An antibody approaching this site on the JAB domain-containing protein from Sphingobium faces a mixed chemical problem. Nonpolar side chains lie close to charged ones and to the exposed backbone of a strand, so a binder must cover greasy surface while replacing the water it strips from polar groups.

Target sequence: MVAGMRNPASLQLLVLDDEWRPLHRLHADHDWRRTMDALLRWDSRWLAIEQRRTGGLLPHWADIRLTRVLSKRLRPMEIGLADHVIHSGQGRFSFREAGLL

Starting antibody Fv: VH: EVQLVQSGAEVKKPGSSVKVSCKASGGIFRFLRISWVRQAPGQGLEWMGVIIPIFDKINYAQKFQGRVTITADESTSTAYMELSSLRSEDTAVYYCARVDLNSSSTSALEYWGQGTLVTVSS VL: NFMLTQPHSVSESPGKTVTISCTRSSGSIYFSTIQWYQQRPGSAPTTVIYDNNKRLSGVPDRFSGSIDSSSNSASLTISGLKTEDEADYYCQSFDYRSTEKVFGGGTKLTVL

Predicted complex (target, then binder):
């Protein structure tokens, strides 16, 4: 699913409560079925993507596509994507604050 | 050096419009996120909206939806804010503020223009 | 929408430490970052703190920011207070529902 993510890049999913407080942190790996099963068990309605990498802060096309694909898959489960955040060095890029969500 | 230079003060009558410019220097204009914030005399800061050229995105605060228009001219590195149907309570200093999305965190209003006083009086 | 509540004014003597609070009325303060701006009389605002606790380049290290999730609040702390620190201070966060930046009401800092 997260092709193109590299070390030291890491992708994590934050499971959030209804006030967007973090409840659980999942390391996104290639086993999306286990990830989806966990999301259903926790009965949470919100998720965020956190990504850390070297290089620039601006999202690549692949990052934008990941956000769109995940949003589509989460919609039938009634799970909203609160944000997608990229960290690089001391910088932080928020998809939602930049108008991409 | 980063600078935001705004157009000069204006006096307007109720019912008219005002268009304030904000010329950005330093950095690549397309990577800038440019917000407009106003401050009525003796009052706090009020966010009006934003333009993000690299994503072709414009957002307005709900309070100003329908009255505010934000545009940008990349060839002159200038953003504009136009507020229509002016009322006396629109008397304020109007600021532009920016962040460079390529190098800085998206949450900040990193650099501010000098402000443009708009006075709306009969 | 949520509100950011700041004390209307604070004062302290030169050399001492002052803390200005910023309380978010709903939604988690941790998920959206807090920014702090300084505005001296007659001047445009300038950015002091972004992303909760990071200083903008050129801001003295006596300025610091913090978040307290239990009280859903942020704090701007100024140590070694100087007379030039006398200004209005605004916190700011992001409202994800309306996609708008939200400012606190501002705090007037007086250095006695």
């Amino acid at each position: 699913m997260v092709a193109g993510m590299r070390n030291p890049a890491s992708l994590q999913l934050l499971v959030l409560d209804d006030e967007w407080r973090p409840l659980h942190r999942l390391h996104a790996d290639h086993d999306w079925r286990r990830t989806m099963d966990a999301l259903l068990r926790w009965d949470s309605r919100w998720l965020a993507i956190e990504q850390r990498r070297t290089g620039g802060l601006l999202p690549h096309w692949a990052d934008i596509r990941l956000t769109r694909v995940l949003s589509k898959r989460l919609r039938p489960m009634e799970i909203g994507l609160a944000d997608h955040v990229i960290h690089s060095g001391q910088g932080r890029f928020s998809f939602r604050e930049a108008g991409l969500l | 050096e980063v600078q935001l230079v705004q157009s000069g003060a204006e006096v307007k009558k109720p019912g008219s419009s005002v268009k304030v410019s904000c010329k950005a220097s330093g950095g690549i204009f397309r990577f800038l996120r440019i917000s407009w914030v106003r401050q009525a005399p003796g009052q706090g800061l009020e966010w009006m909206g934003v333009i993000i050229p690299i994503f072709d995105k414009i957002n307005y605060a709900q309070k100003f939806q329908g009255r505010v228009t934000i545009t940008a001219d990349e060839s002159t590195s200038t953003a504009y804010m136009e507020l229509s149907s002016l009322r006396s309570e629109d008397t304020a200093v109007y600021y532009c503020a920016r962040v460079d999305l390529n190098s800085s965190s998206t949450s900040a209003l990193e650099y501010w223009g000098q402000g443009t006083l708009v006075t709306v009086s009969s | 929408n949520f509100m950011l509540t700041q004390p209307h004014s604070v004062s302290e003597s030169p050399g001492k430490t002052v803390t200005i609070s910023c309380t978010r009325s709903s939604g988690s303060i941790y998920f959206s970052t807090i920014q702090w701006y300084q505005q001296r009389p007659g001047s445009a605002p300038t950015t002091v703190i972004y992303d909760n606790n990071k200083r903008l380049s050129g801001v003295p290290d006596r300025f610091s920011g913090s978040i307290d999730s239990s009280s859903n609040s942020a704090s701007l702390t100024i140590s070694g207070l100087k007379t030039e620190d006398e200004a209005d201070y605004y916190c700011q966060s992001f409202d994800y529902r309306s996609t708008e930046k939200v400012f606190g009401g501002g705090t007037k800092l007086t250095v006695l």

All structures and outcomes here came from computational prediction, and none was measured in an experiment. Residues are numbered sequentially along each chain, not by an antibody scheme.

In the starting model, heavy-chain CDR-H3 lay along the target strand from Arg92 to Ser94, and CDR-H2 covered target Pro59, Phe93, Ala98 and Leu100. The light chain reached target Arg92 and the loop around Trp20. Each trial made one mutation in the incumbent, the best design so far, and was judged against it.

Trial 1, light-chain T99K, made the modelled interaction far weaker. Thr99 in CDR-L3 had no consistent contact with the target, and the lysine variant could not be placed reliably. Added length or positive charge may have been responsible, but the contacts did not explain the loss.

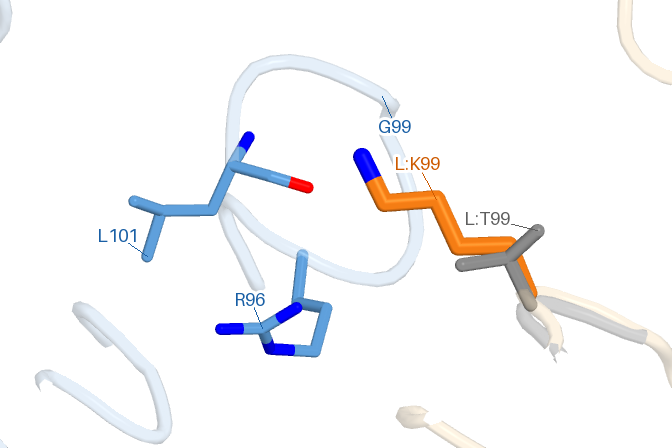
Light-chain T99K laid onto the earlier pose, with the old side chain gray, the new one orange, and target Arg96, Gly99 and Leu101 blue. These views use one predicted model apiece and draw its polar contacts as dashes; the text follows the consensus of the predictions, so the two can differ.

In trial 2, heavy-chain N102D left the modelled interaction about the same. Both residues rested against target Leu58 from CDR-H3. Aspartate added a backbone-to-backbone hydrogen bond with target Leu57, while light-chain Tyr96 lost its packing against target Asp83. The extra bond brought no net gain, and the incumbent stayed.

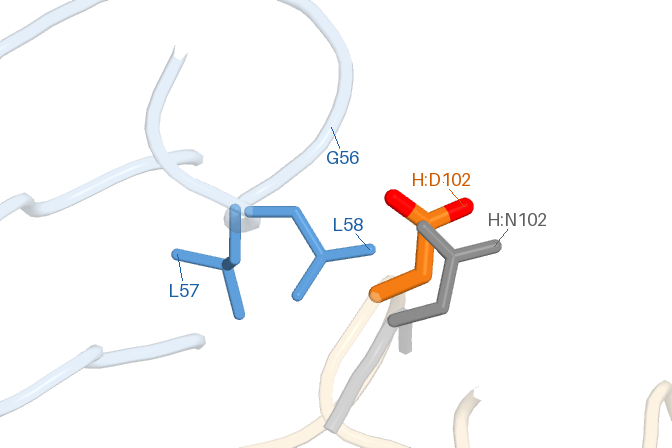
Heavy-chain N102D beside target Gly56, Leu57 and Leu58.

With light-chain D51S in trial 3, the modelled interaction became much weaker. Asp51 in CDR-L2 had lain against target Arg92, and the serine variant had no dependable binding geometry. Serine is shorter and neutral, so it probably removed a favorable pairing of opposite charges.

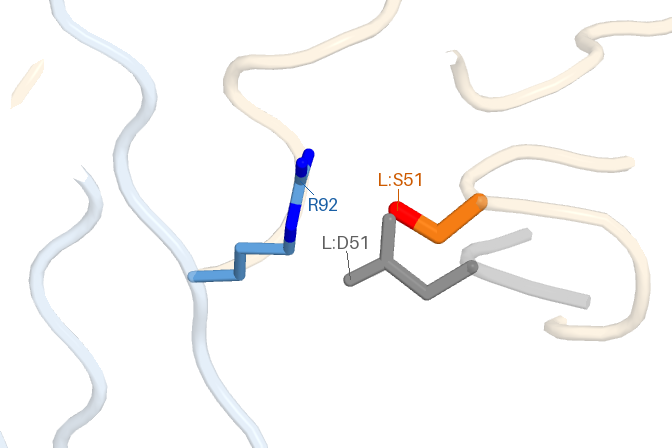
Light-chain D51S beside target Arg92.

Trial 4 tested light-chain D51W, which greatly weakened the modelled interaction. The contact with target Arg92 gave way to an uncertain placement of the antibody. Tryptophan can stack against arginine, but a large ring was apparently no substitute for the carboxylate here.

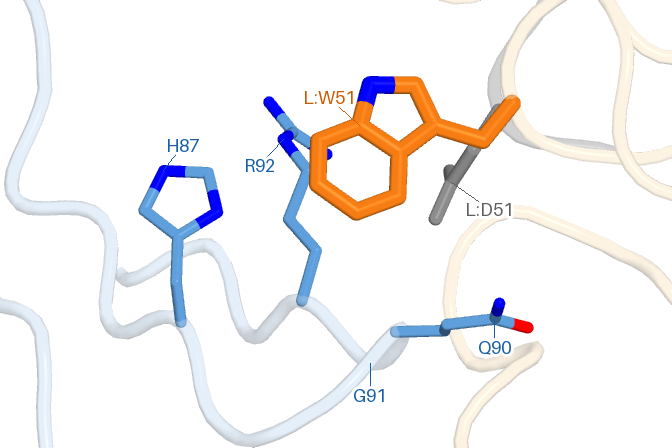
Light-chain D51W with target His87, Gln90, Gly91 and Arg92.

Heavy-chain S105F, in trial 5, left the modelled interaction far weaker. Ser105 in CDR-H3 had touched target Arg92 and hydrogen-bonded to its backbone, whereas the variant yielded no trustworthy complex. Phenylalanine lacks a hydroxyl and may also have been too large to sit so near the strand.

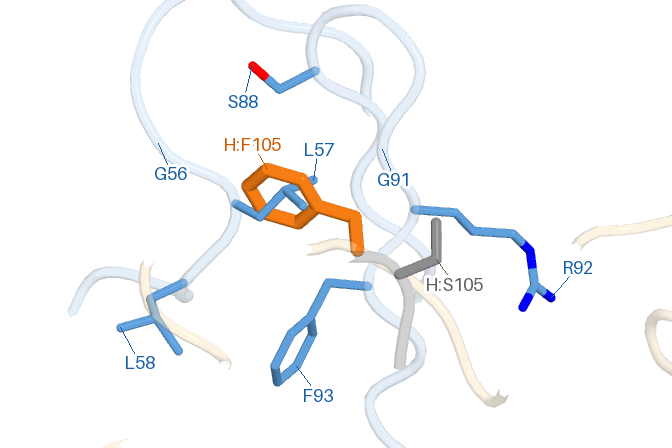
Heavy-chain S105F laid onto the earlier pose, among target residues including Leu57, Leu58, Arg92 and Phe93.

In trial 6, light-chain S28K weakened the modelled interaction sharply. Ser28 in CDR-L1 had packed against target Arg21 and shared a backbone hydrogen bond with target Glu19. The lysine variant could not be positioned with confidence, so repulsion from that arginine was only a possible cause.

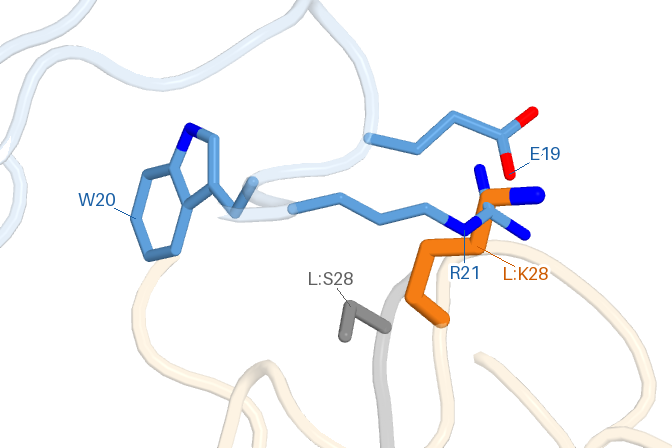
Light-chain S28K laid onto the earlier pose, beside target Glu19, Trp20 and Arg21.

Trial 7 tested heavy-chain S104G, and the modelled interaction got stronger. Serine and glycine alike only grazed target Leu57 and Arg92, so direct contacts did not account for the gain. Glycine allows backbone angles that other residues resist, which may have helped CDR-H3 settle along the strand. This variant became the incumbent.

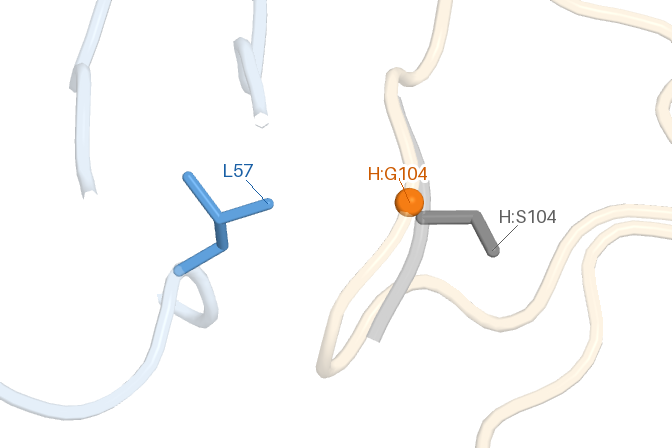
Heavy-chain S104G near target Leu57.

Light-chain D51Y, in trial 8, made the modelled interaction much weaker. Tyrosine kept contact with target Arg92 and reached target His87, and light-chain Lys54 gained a hydrogen bond to target Gln90. However, Arg92 lost its packing with light-chain Thr33 and a hydrogen bond from heavy-chain Thr106 to its backbone. Serine, tryptophan and tyrosine differ widely in size, so the missing negative charge was their likeliest shared defect.

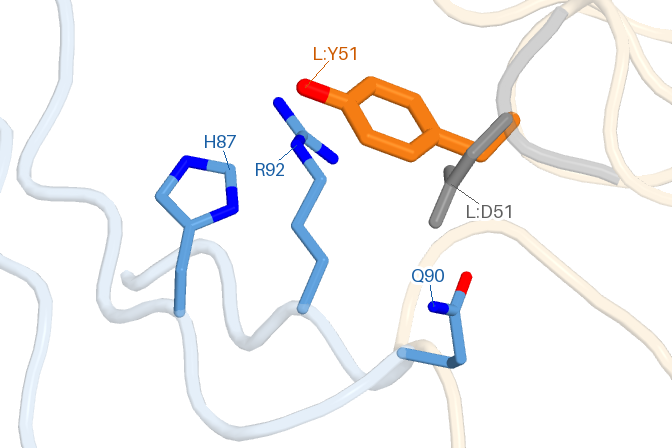
Light-chain D51Y with target His87, Gln90 and Arg92.

In trial 9, heavy-chain F31N strengthened the modelled interaction. Phe31 in CDR-H1 had packed against target Leu58, which asparagine hardly reached, and heavy-chain Ile54 now leaned on that leucine instead. Heavy-chain Asn102 gained contact with target Gly56, and light-chain Ser28 a hydrogen bond to the backbone of target Glu19. Other contacts disappeared, including that of heavy-chain Lys57 with target Gly99. Removing the ring may have let neighboring loops fit better, and the mutation was carried forward.

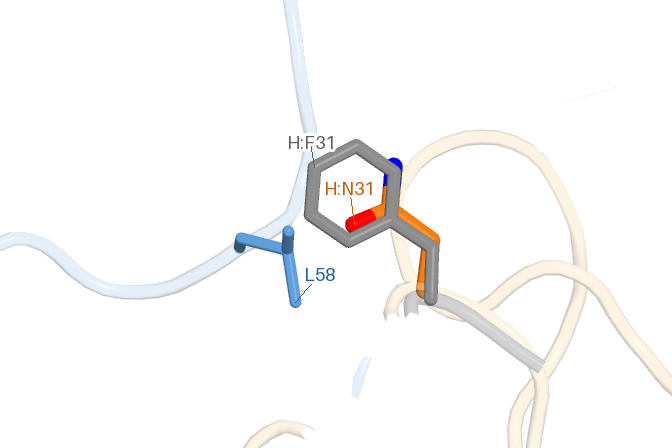
Heavy-chain F31N beside target Leu58.

Trial 10, heavy-chain R33M, gave a stronger modelled interaction. Arg33 in CDR-H1 had hydrogen-bonded to the backbone of target Glu97, whereas methionine merely brushed that residue. A backbone bond between heavy-chain Gly104 and target Arg92 also went, so the contacts did not explain the improvement. One possibility is that partly burying arginine's charge had cost more than its bond repaid. The mutation joined the incumbent.

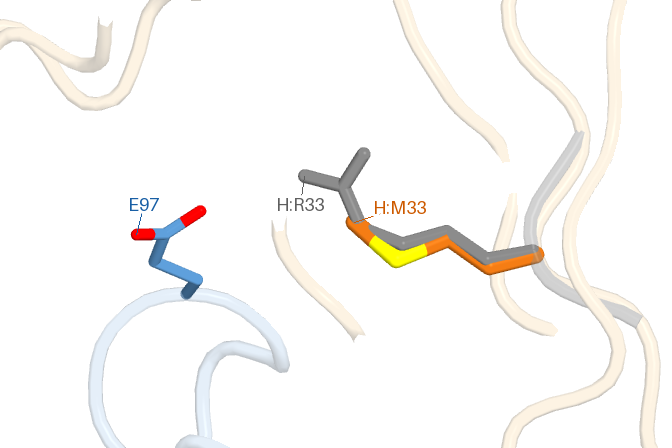
Heavy-chain R33M beside target Glu97.

After light-chain K54S in trial 11, the modelled interaction was essentially unchanged. Lys54 in CDR-L2 had donated a hydrogen bond to the backbone of target Gln90, while the shorter serine made only glancing contact. That bond seemed to contribute little, as is common where water can take over. The incumbent kept its lysine.

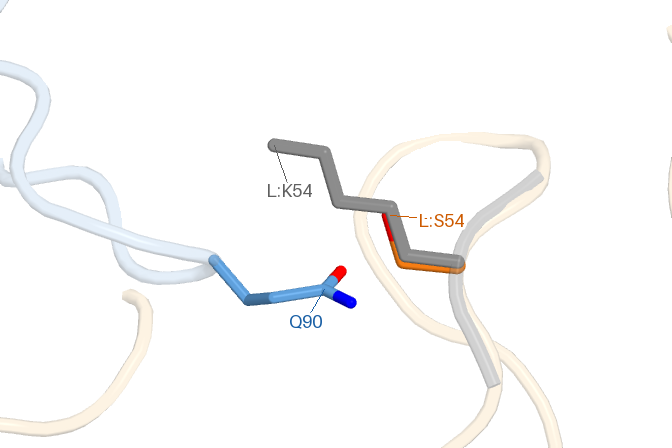
Light-chain K54S beside target Gln90.

Trial 12 introduced heavy-chain T106N, and the modelled interaction held roughly level. Asparagine preserved the backbone pairing of CDR-H3 with target Arg92 and a hydrogen bond to the backbone of target Ser94. Its packing shifted from target Glu97 and Ala98 toward Phe93, and heavy-chain Leu101 gained contact with target Leu58. Either small polar residue appeared to suit the strand, and threonine remained.

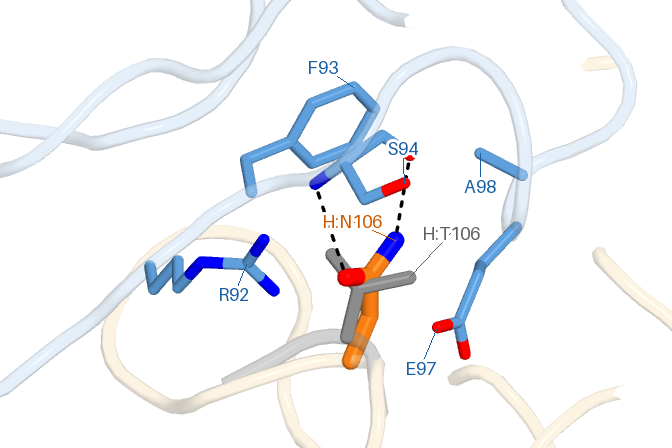
Heavy-chain T106N with target Arg92, Phe93, Ser94, Glu97 and Ala98.

With heavy-chain S107Y in trial 13, the modelled interaction got far weaker. Ser107 in CDR-H3 had hydrogen-bonded to target Arg92 and Glu97. Tyrosine packed against both and against target Ser94, but made neither bond. Heavy-chain Ser105 and Thr106 also lost hydrogen bonds to the Arg92 backbone. Despite some new contacts elsewhere, the ring appeared to disrupt a closely fitted polar network.

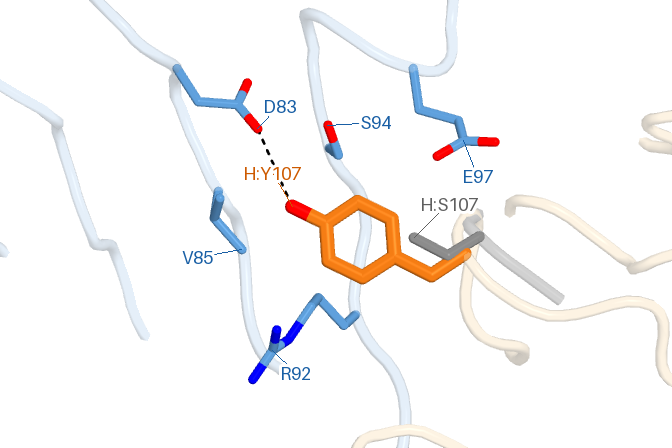
Heavy-chain S107Y with target Asp83, Val85, Arg92, Ser94 and Glu97.

Light-chain F31M, in trial 14, made little difference to the modelled interaction. Methionine covered target Glu19 and Trp20 from CDR-L1 as phenylalanine had, although light-chain Ser28 and Ser32 lost hydrogen bonds to target Glu19 and Glu97, respectively. Nonpolar bulk seemed sufficient without an aromatic ring. The mutation was not retained.

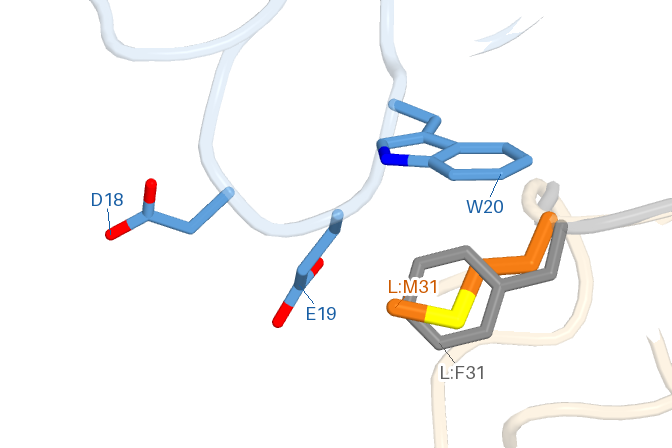
Light-chain F31M beside target Asp18, Glu19 and Trp20.

In trial 15, light-chain Y50W weakened the modelled interaction. The framework residue Tyr50 had hydrogen-bonded to the backbone of target Gln90, and tryptophan offered only packing there. Heavy-chain Gly104 and Thr106 gained contacts, but the side chains of heavy-chain Ser105 and Thr106 lost their bonds to the backbone of target Arg92. The larger ring may have shifted the strand's fit against CDR-H3, and the incumbent stood.

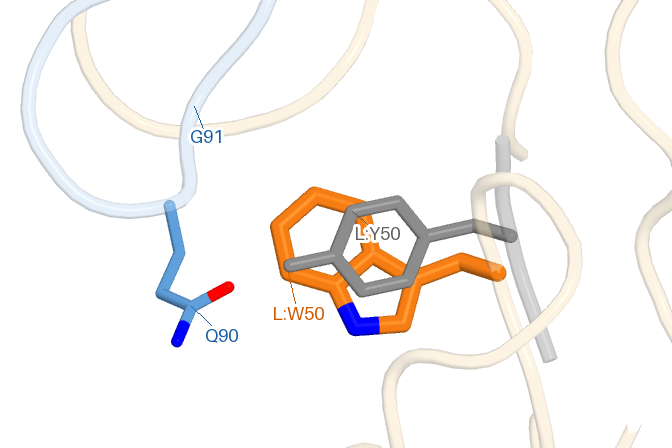
Light-chain Y50W beside target Gln90 and Gly91.

Trial 16, heavy-chain N31R, produced a weaker modelled interaction. Arginine packed against target Leu58, which asparagine had only skimmed, but heavy-chain Ile54 lost that leucine and heavy-chain Phe55 lost target Ala98. CDR-H3 gained contacts with target Phe93 and Glu97 while giving up a bond to the Arg92 backbone. Both phenylalanine and arginine thus ranked below asparagine, suggesting that a large residue here competed with Ile54.

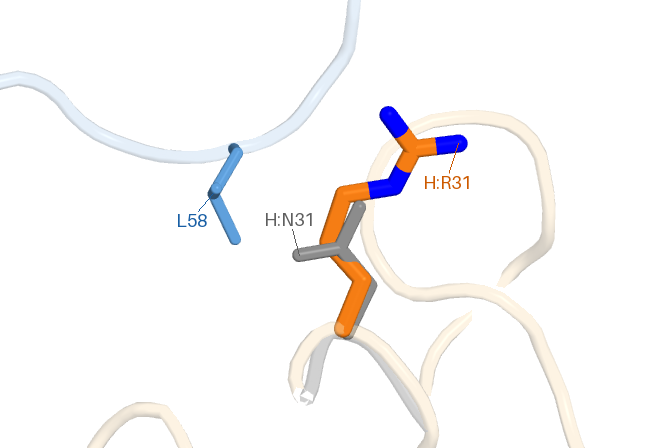
Heavy-chain N31R beside target Leu58.

The best design overall carried heavy-chain F31N+R33M+S104G with an unchanged light chain. Its modelled interaction was far stronger than that of the start, and its interface was predicted with confidence.

Final antibody Fv: VH: EVQLVQSGAEVKKPGSSVKVSCKASGGIFRNLMISWVRQAPGQGLEWMGVIIPIFDKINYAQKFQGRVTITADESTSTAYMELSSLRSEDTAVYYCARVDLNSGSTSALEYWGQGTLVTVSS VL: NFMLTQPHSVSESPGKTVTISCTRSSGSIYFSTIQWYQQRPGSAPTTVIYDNNKRLSGVPDRFSGSIDSSSNSASLTISGLKTEDEADYYCQSFDYRSTEKVFGGGTKLTVL

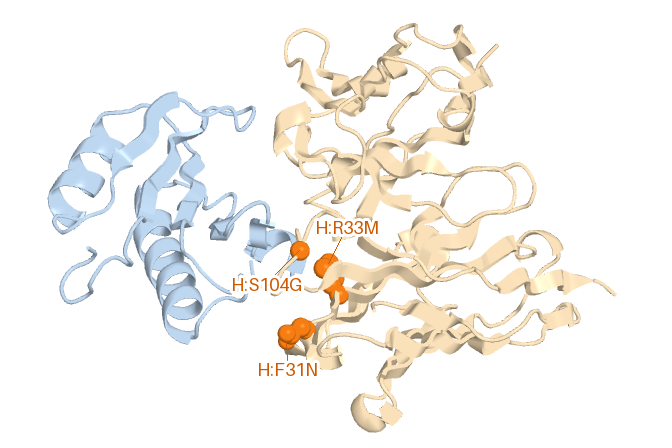
The whole final complex, with the target pale blue, the binder pale orange and the side chains that differ from the start as orange spheres.

Taken together, the predictions favored a compact polar center around target Arg92, Ser94 and Glu97. Heavy-chain Ser105, Thr106 and Ser107 supplied hydrogen bonds there, with asparagine tolerated at position 106 and glycine preferred to serine at 104. In the final model, light-chain Asp51 formed a salt bridge with target Arg92, and light-chain Lys101, which was never varied, formed one with target Glu97. At the backbone of target Gln90, light-chain Tyr50 was preferred to tryptophan, while the bond from light-chain Lys54 appeared dispensable.

Around this center, the favored design offered nonpolar cover. Heavy-chain Ile52, Ile54, Phe55 and Leu101, also never varied, met the target patch containing Leu58, Phe93 and Ala98. Light-chain Phe31 and Tyr96 met target Trp20, and methionine served about as well at position 31.

The predictions disfavored aromatic rings at heavy-chain positions 105 and 107, large residues at heavy-chain 31, and arginine in place of methionine at heavy-chain 33. In the light chain, they argued against lysine at positions 28 and 99 and, most consistently, against removing the acid that faced target Arg92.